The target is the coagulation factor 5/8 type protein from Treponema saccharophilum, possibly a single domain of it.

Target sequence: MSLNHEFVIVGDLNKSNWTNLTSDFFENKDTFEYVSVHDDYISYFADFISFFTMHNPCKNDDVEGLCYYGVTKIPNEKLSDIIKFLEHLLGIFTFAPDEIHLKGEYITEYSETPNAAGYYEDGHYEMLKISKEKMLKKLQSLINLFTKAKVEDKCIMHCGI

Starting binder sequence: SDLYDELGLNLDNTAYSREKLTKYFESAIERKGFEITEEVEKEIEEFVDLIIEYLKEYVESKR

The predicted pose of the binder on its target:
Amino acid sequence: MSLNHEFVIVGDLNKSNWTNLTSDFFENKDTFEYVSVHDDYISYFADFISFFTMHNPCKNDDVEGLCYYGVTKIPNEKLSDIIKFLEHLLGIFTFAPDEIHLKGEYITEYSETPNAAGYYEDGHYEMLKISKEKMLKKLQSLINLFTKAKVEDKCIMHCGI
Amino acid sequence: SDLYDELGLNLDNTAYSREKLTKYFESAIERKGFEITEEVEKEIEEFVDLIIEYLKEYVESKR
Repeated sequence: MSLNHEFVIVGDLNKSNWTNLTSDFFENKDTFEYVSVHDDYISYFADFISFFTMHNPCKNDDVEGLCYYGVTKIPNEKLSDIIKFLEHLLGIFTFAPDEIHLKGEYITEYSETPNAAGYYEDGHYEMLKISKEKMLKKLQSLINLFTKAKVEDKCIMHCGI
Repeated sequence: SDLYDELGLNLDNTAYSREKLTKYFESAIERKGFEITEEVEKEIEEFVDLIIEYLKEYVESKR
């Protein structure tokens, strides 16, 4: 069970090879060029990337953004635009605070003393803490990987969780 | 795209579409817990331009 999204340089990715290619990657990671991004970080750019049309090799059909639970092809011809997107996202997060907080799931907690409204039950949203430095490093690693794939006339295989 | 329709974008009215996209991304950035400064606003503006250009090309290819 993996909580990482994998972004892998591959020569081609299509309906006929996607299952073999994913199996080969996970069995032989050291033979591939890839960047692993923890799922916690993916949520920071999911809203932004969903405007881009990509390809689902399993269904052999277009998809908006990344297949969260599946495999996505980022074709070579889309890499220039995706790189520009990632560069702007990098610029935005350069101005973030050192710790970035993402509002997570709503959590209900019981208290031994009542809150100001007199209830023994209270709630709050979970706040995920993400290091700005780690986010910037991952964005730069993705930019570098995608740039290499573009220059080499290759595509990117995204493996979701 | 479905997101184009969900946001009510109209590529014939670029000013309206820029406003809708800008608000969308400002809200997304605020949910990530940091302030919309002048520098962040400039990056959002450039990113919105990229998206509008992408969408115009995509729509033209499908007509």

All structures and binding effects described here are predicted by computation, not measured in a laboratory.

## Step 1

The substitution Lys62→Arg falls in the binder's third helix. The starting design, our first baseline, has no reliable docking position, so Lys62 has no known partners. Computed binding is essentially unchanged, and the baseline stays. Exchanging one positive side chain for another leaves the placement uncertain.

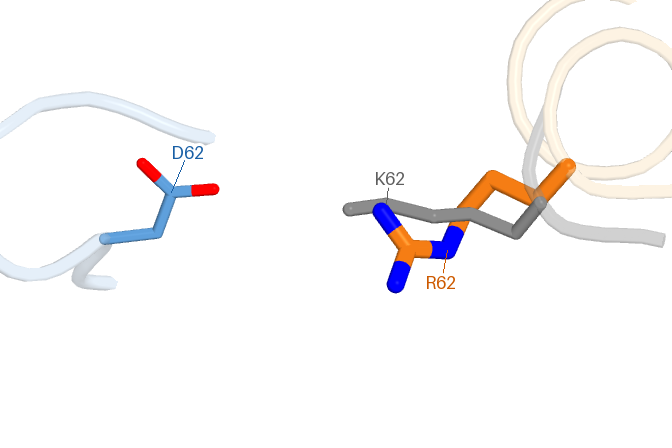
Lys62→Arg near target Asp62, with the old side chain gray, the new one orange and the target blue. Dashes in these pictures mark polar contacts in a single prediction; a bond that most other predictions lack is treated as absent in the text.

## Step 2

Tyr58→Ala removes an aromatic ring from the same helix, again with no assignable contacts. The variant performs about like the baseline in silico and is set aside. It still lacks a dependable binding mode.

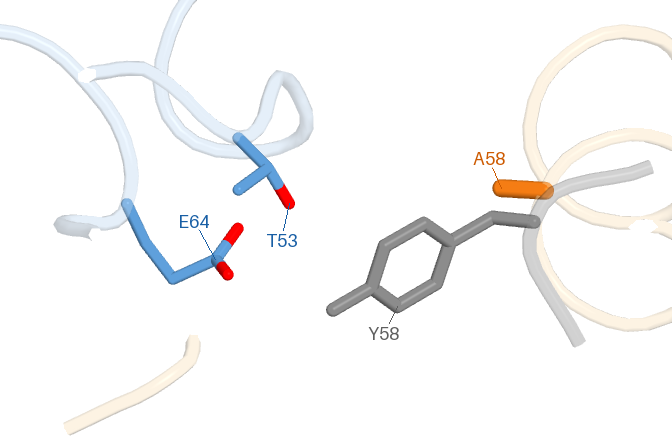
Tyr58→Ala with target Thr53 and Glu64.

## Step 3

Tyr54→Lys replaces another third-helix tyrosine whose partners are unknown. The calculation shows no real preference, so the baseline stands. Lys54 forms a salt bridge with target Asp81, but that charge pair is apparently not enough.

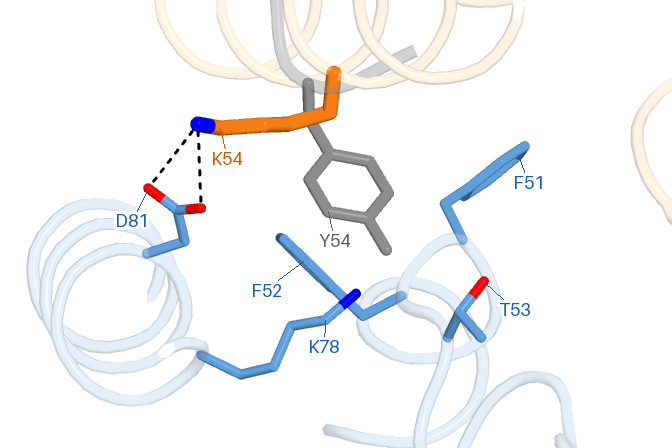
Tyr54→Lys with target Phe52, Lys78 and Asp81.

## Step 4

Lys32→Ile, in the second helix, is combined with Tyr54→Gln. Neither old residue has established contacts. The pair outperforms the baseline in silico and replaces it.

The binder now has a defined position. Ile32 nestles against target Tyr44, Phe93, Ile100 and Leu102, a hydrophobic patch. Gln54 rests on target Phe52 and hydrogen-bonds to Lys78 and Asp81, as an amide can both accept and donate. Either substitution, or both, could explain the gain.

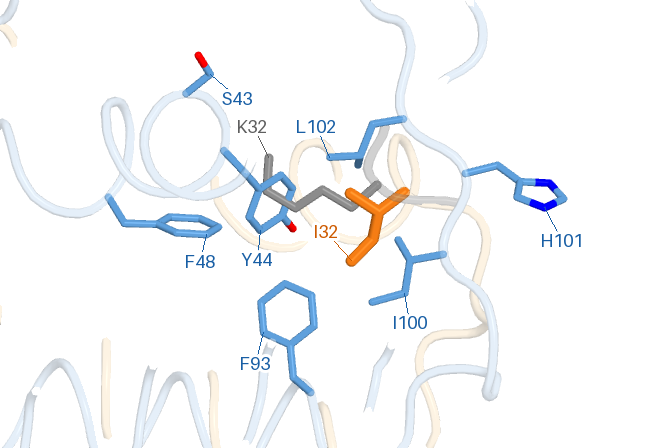
Lys32→Ile with target Tyr44, Phe93, Ile100 and Leu102.

## Step 5

Leu7→Phe and Phe47→Tyr come together. In the first helix, Leu7 touches target Phe51; in the third, Phe47 lies against target Phe48, Phe85 and His88. Computed binding goes down, and both are dropped.

Phe7 keeps its partner. Tyr47 hydrogen-bonds to the target's Phe48 backbone and trades His88 for Phe52, while the salt bridge from binder Glu57 to target Lys78 disappears. Accommodating the hydroxyl may shift the helix, though Phe7 could also contribute.

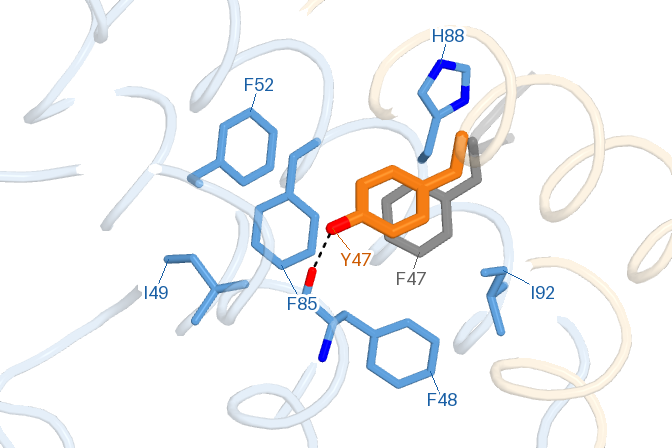
Phe47→Tyr with target Phe48, Phe52, Phe85 and His88.

## Step 6

Glu46→His and Ile51→Tyr both alter the third helix. Glu46 hydrogen-bonds to target His88, and Ile51 sits against target Phe51 and Phe52. The variant is expected to be a weaker binder and is not kept.

His46 touches His88 without the hydrogen bond, and Tyr51 loses Phe52. The missing bond or the ring's poorer fit could be responsible.

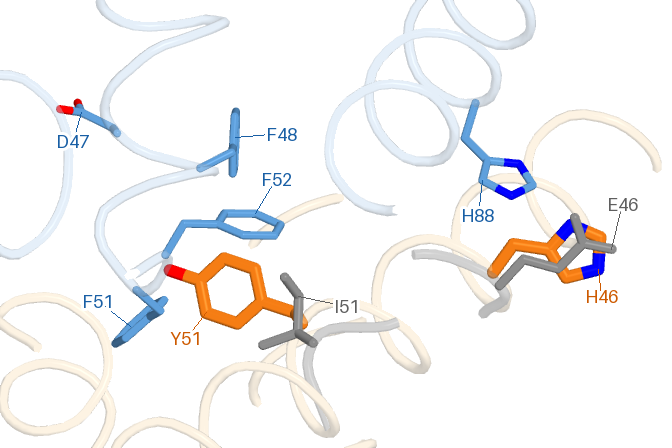
Glu46→His and Ile51→Tyr with target Phe51, Phe52 and His88.

## Step 7

Glu43→Lys and Gln54→Arg add positive charge to the third helix. Glu43 hydrogen-bonds to target His88 and touches Gly91 and Ile92, while Gln54 links target Lys78 and Asp81. The calculation disfavors the pair, leaving the baseline in place.

The binder can no longer be placed reliably. A plausible cause is that neither new side chain can accept hydrogen bonds as its predecessor could.

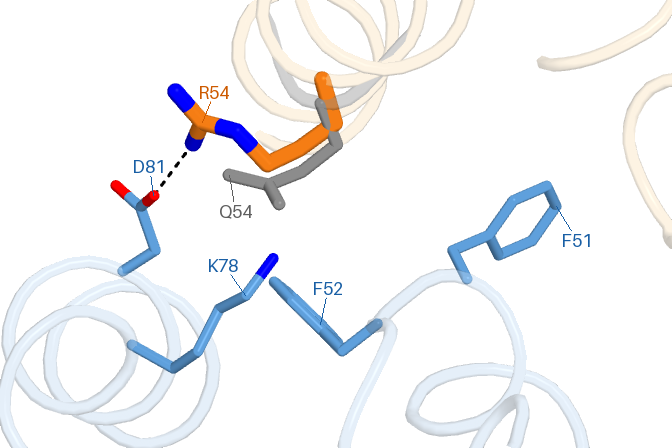
Gln54→Arg with target Phe52, Lys78 and Asp81.

## Step 8

Next come Leu21→Phe and Phe34→Ala. Leu21, in the second helix, contacts target Phe51. Phe34, in the following loop, covers target Ile92, Phe95, Ala96 and Pro97. This variant underperforms in silico by a wide margin and is discarded.

No clear docking position survives. Alanine probably cannot fill the ring's hydrophobic site, but extra bulk at 21 may also matter.

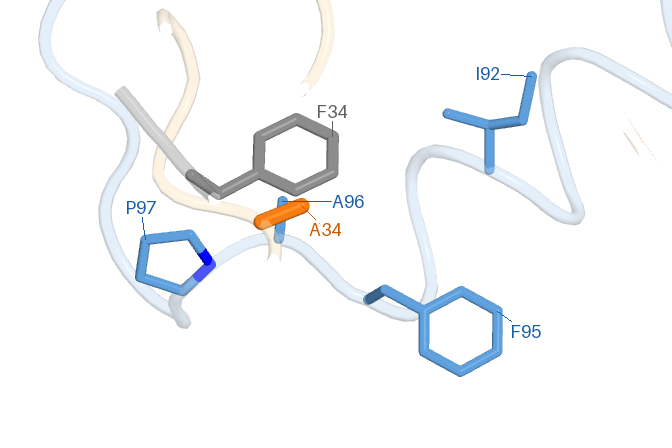
Phe34→Ala with target Ile92, Phe95, Ala96 and Pro97.

## Step 9

Tyr4→Val and Glu39→Asp shorten side chains in the first and third helices. Tyr4 leans on target Phe51 and hydrogen-bonds to its backbone; Glu39 touches target Phe95. Computed binding goes down, so the baseline holds.

Asp39 retains its partner, but Val4 makes no lasting contact, and binder Tyr24 leaves Phe51 for target Asp47. A looser hold on Phe51 is a likely, though unisolated, cause.

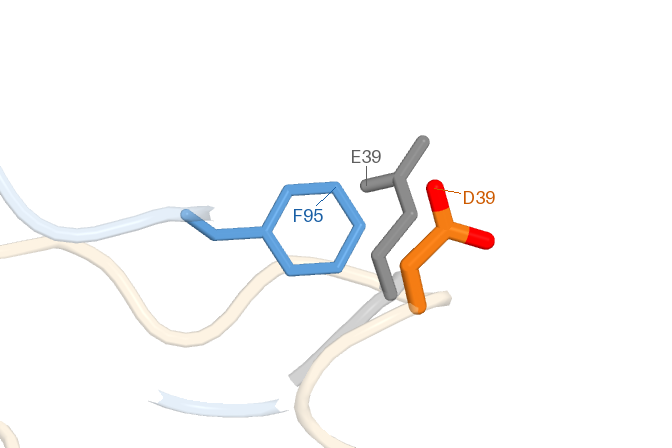
Glu39→Asp with target Phe95.

## Step 10

Phe47→Met is made alone, changing the ring that meets target Phe48, Phe85 and His88. The result is expected to be a much stronger binder and becomes the baseline.

Met47 contacts target Phe85, His88 and Ile92. Binder Phe25 and Ile51 now reach Phe85, and Val40 reaches Ile92, although binder Leu50 loses target Phe52 and Asp81. Flexible methionine seems to let its neighbors settle against the target more closely than a rigid ring does.

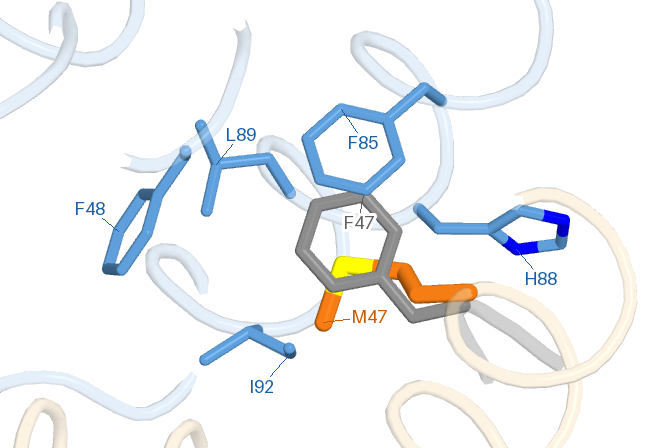
Phe47→Met with target Phe48, Phe85, His88 and Ile92.

## Step 11

Tyr4→Met and Leu21→Trp change residues that both touch target Phe51, with Tyr4 also bonding to its backbone. The calculation strongly disfavors this variant, and it is dropped.

Trp21 stays on Phe51, but Met4 moves to target Glu64, and binder Leu7 and Tyr24 lose Phe51 too. The cluster around that ring may be undone by tryptophan's bulk, the missing tyrosine, or both.

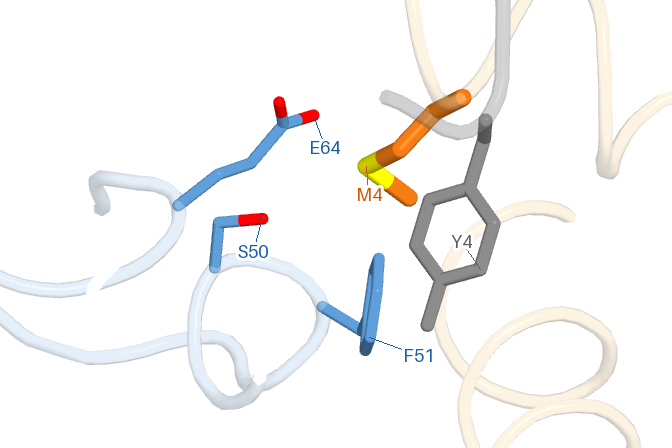
Tyr4→Met with target Ser50, Phe51 and Glu64.

## Step 12

Gly33→Leu accompanies Gln54→Asp. Gly33, in the loop, just grazes target Pro97; Gln54 bonds to target Lys78 and Asp81. Computed binding goes down sharply, and neither is retained.

The binder's placement becomes uncertain. Aspartate may be repelled by target Asp81, and leucine may resist a loop shape that glycine allows.

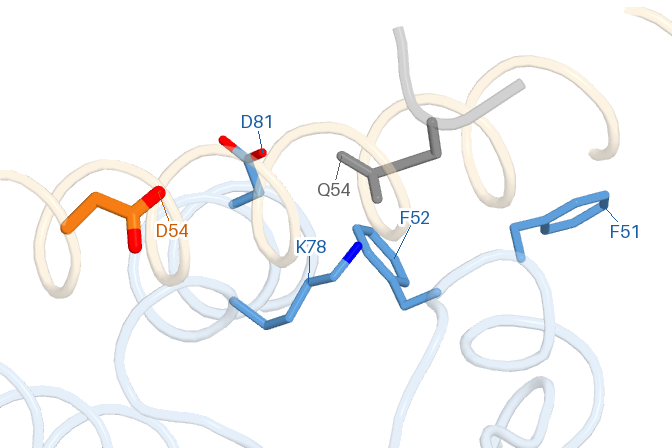
Gln54→Asp, overlaid on the baseline's pose, with target Phe52, Lys78 and Asp81.

## Step 13

Glu43→His and Leu50→Ile lie along the third helix. Glu43 bonds to target His88 beside Gly91 and Ile92, and Leu50 touches target Lys84 and Phe85. The pair is favored by the calculation and forms the new baseline.

His43 preserves the hydrogen bond and also presses against His88, while Ile50 adds target Phe52. Binder Phe34 gains target Phe93, though binder Ile32 loses Leu102. Closer packing probably helps, but the credit cannot be divided.

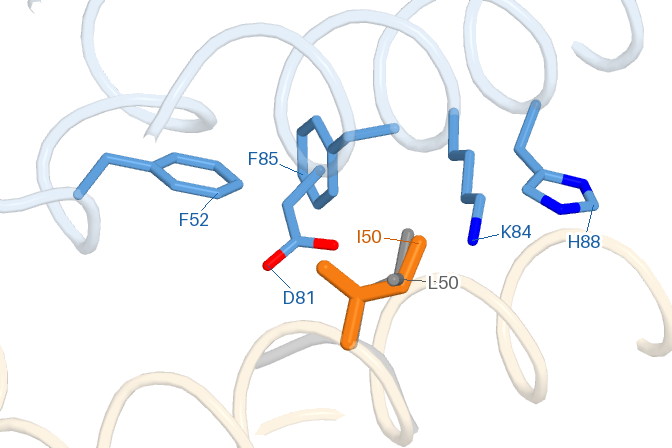
Leu50→Ile with target Phe52, Lys84 and Phe85.

## Step 14

Ile51→Ala trims a third-helix side chain lodged among target Phe51, Phe52 and Phe85. It underperforms in silico, so isoleucine stays. Ala51 has no stable target contact, and binder Phe34 loses target Phe93. A methyl group appears too small for this aromatic pocket.

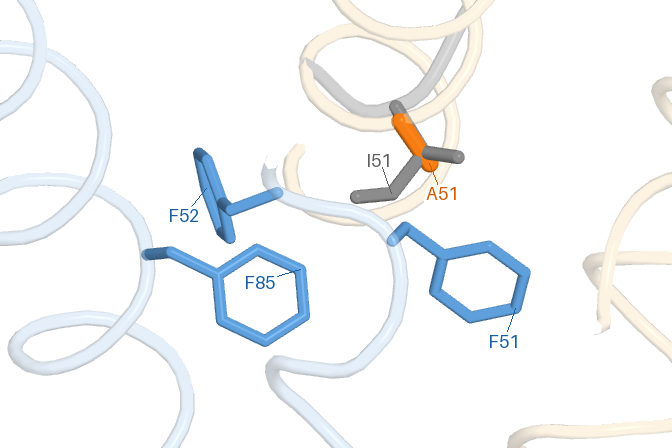
Ile51→Ala with target Phe51, Phe52 and Phe85.

## Step 15

Gly33→Tyr revisits the loop residue that skims target Pro97. The variant is expected to be a weaker binder and is set aside.

Tyr33 hardly engages Pro97 either, and neighboring Phe34 loses target Ile92 and Phe93. Glycine's backbone freedom may be what positions that ring.

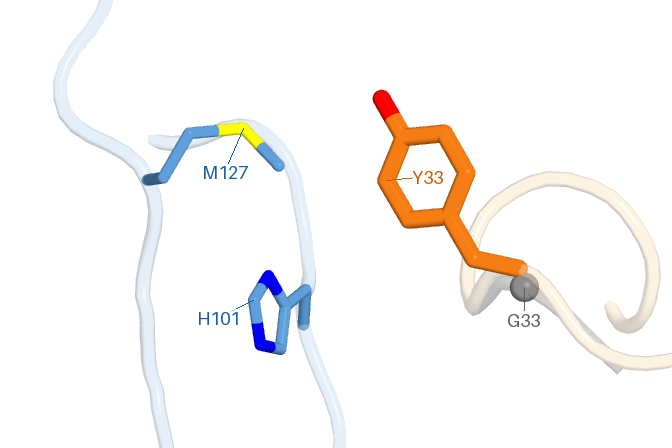
Gly33→Tyr with target His101 and Met127.

## Step 16

Val40→Ile is paired with Ile51→Ala. In the third helix, Val40 touches target Ile92 and Phe95, and Ile51 meets target Phe51, Phe52 and Phe85. The calculation disfavors the combination, which is not adopted.

Ile40 keeps the same partners, while Ala51 reaches only Phe51. Since Ala51 alone also lowers computed binding, the larger residue at 40 apparently fails to compensate.

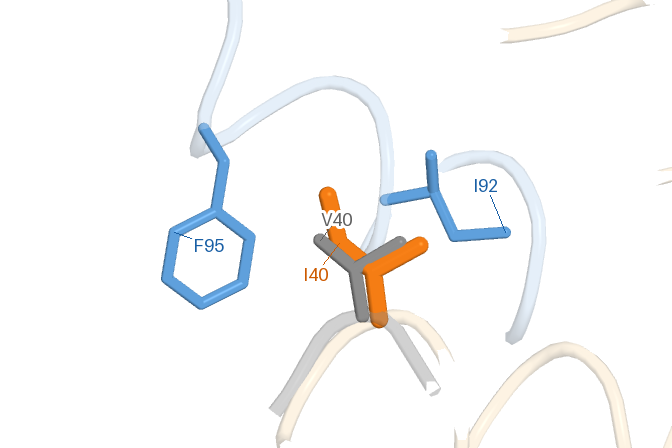
Val40→Ile with target Ile92 and Phe95.

## Step 17

Asp2→His changes an N-terminal residue with no consistent contact, and Ile32→Lys restores the starting residue where isoleucine touches target Tyr44, Phe93 and Ile100. Computed binding stays about level, and the baseline remains.

His2 meets target Glu64. Lys32 lies along target Tyr44, Phe48 and Phe93 and forms a salt bridge with Asp47. Its hydrocarbon stem and charged tip may together stand in for isoleucine, although His2 could mask a loss.

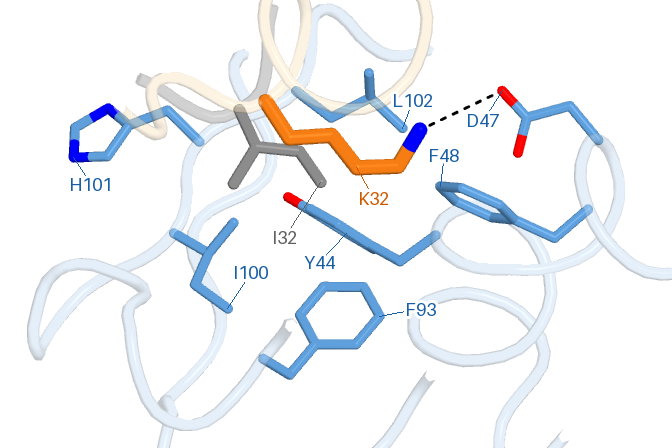
Ile32→Lys with target Tyr44, Asp47, Phe48 and Phe93.

## The final design and the target's preferences

The best design is the baseline from step 13, carrying Lys32→Ile, Glu43→His, Phe47→Met, Leu50→Ile and Tyr54→Gln. It has a confidently modelled interface and far outperforms the start in silico.

Final binder sequence: SDLYDELGLNLDNTAYSREKLTKYFESAIERIGFEITEEVEKHIEEMVDIIIEQLKEYVESKR

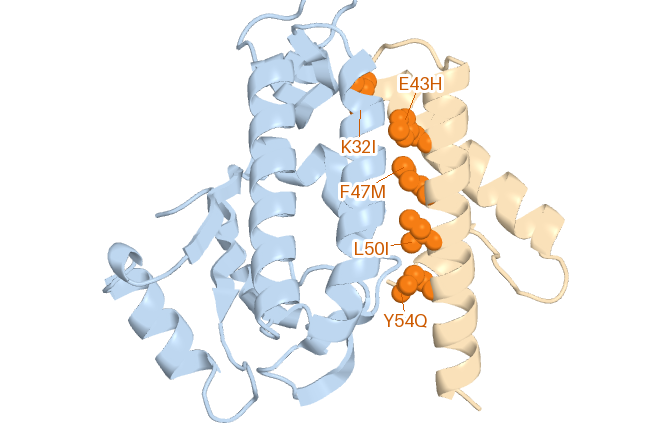
The final complex, with the target pale blue, the binder pale orange and the substituted side chains as orange spheres.

The predictions favor well-fitted hydrophobic side chains over this target's aromatic surface. The clearest preferences are flexible methionine at binder position 47, against target Phe85, His88 and Ile92, and isoleucine at 51, among target Phe51, Phe52 and Phe85. Glycine is preferred at 33, perhaps to hold binder Phe34 over target Ile92 and Phe93.

Evidence from paired substitutions supports keeping the ring at 34, isoleucine at 50, and binder Tyr4, Leu7 and Leu21 around target Phe51. It also favors neutral hydrogen-bonding residues at the polar sites: histidine at 43 for target His88, and glutamine at 54 for target Lys78 and Asp81. Position 32 appears to tolerate isoleucine or lysine.

The calculations argue against a rigid ring at 47, alanine at 51 and a bulky residue at 33. With less certainty, they also discourage enlarging Leu21, replacing Tyr4, shrinking Phe34, and placing arginine or aspartate at 54.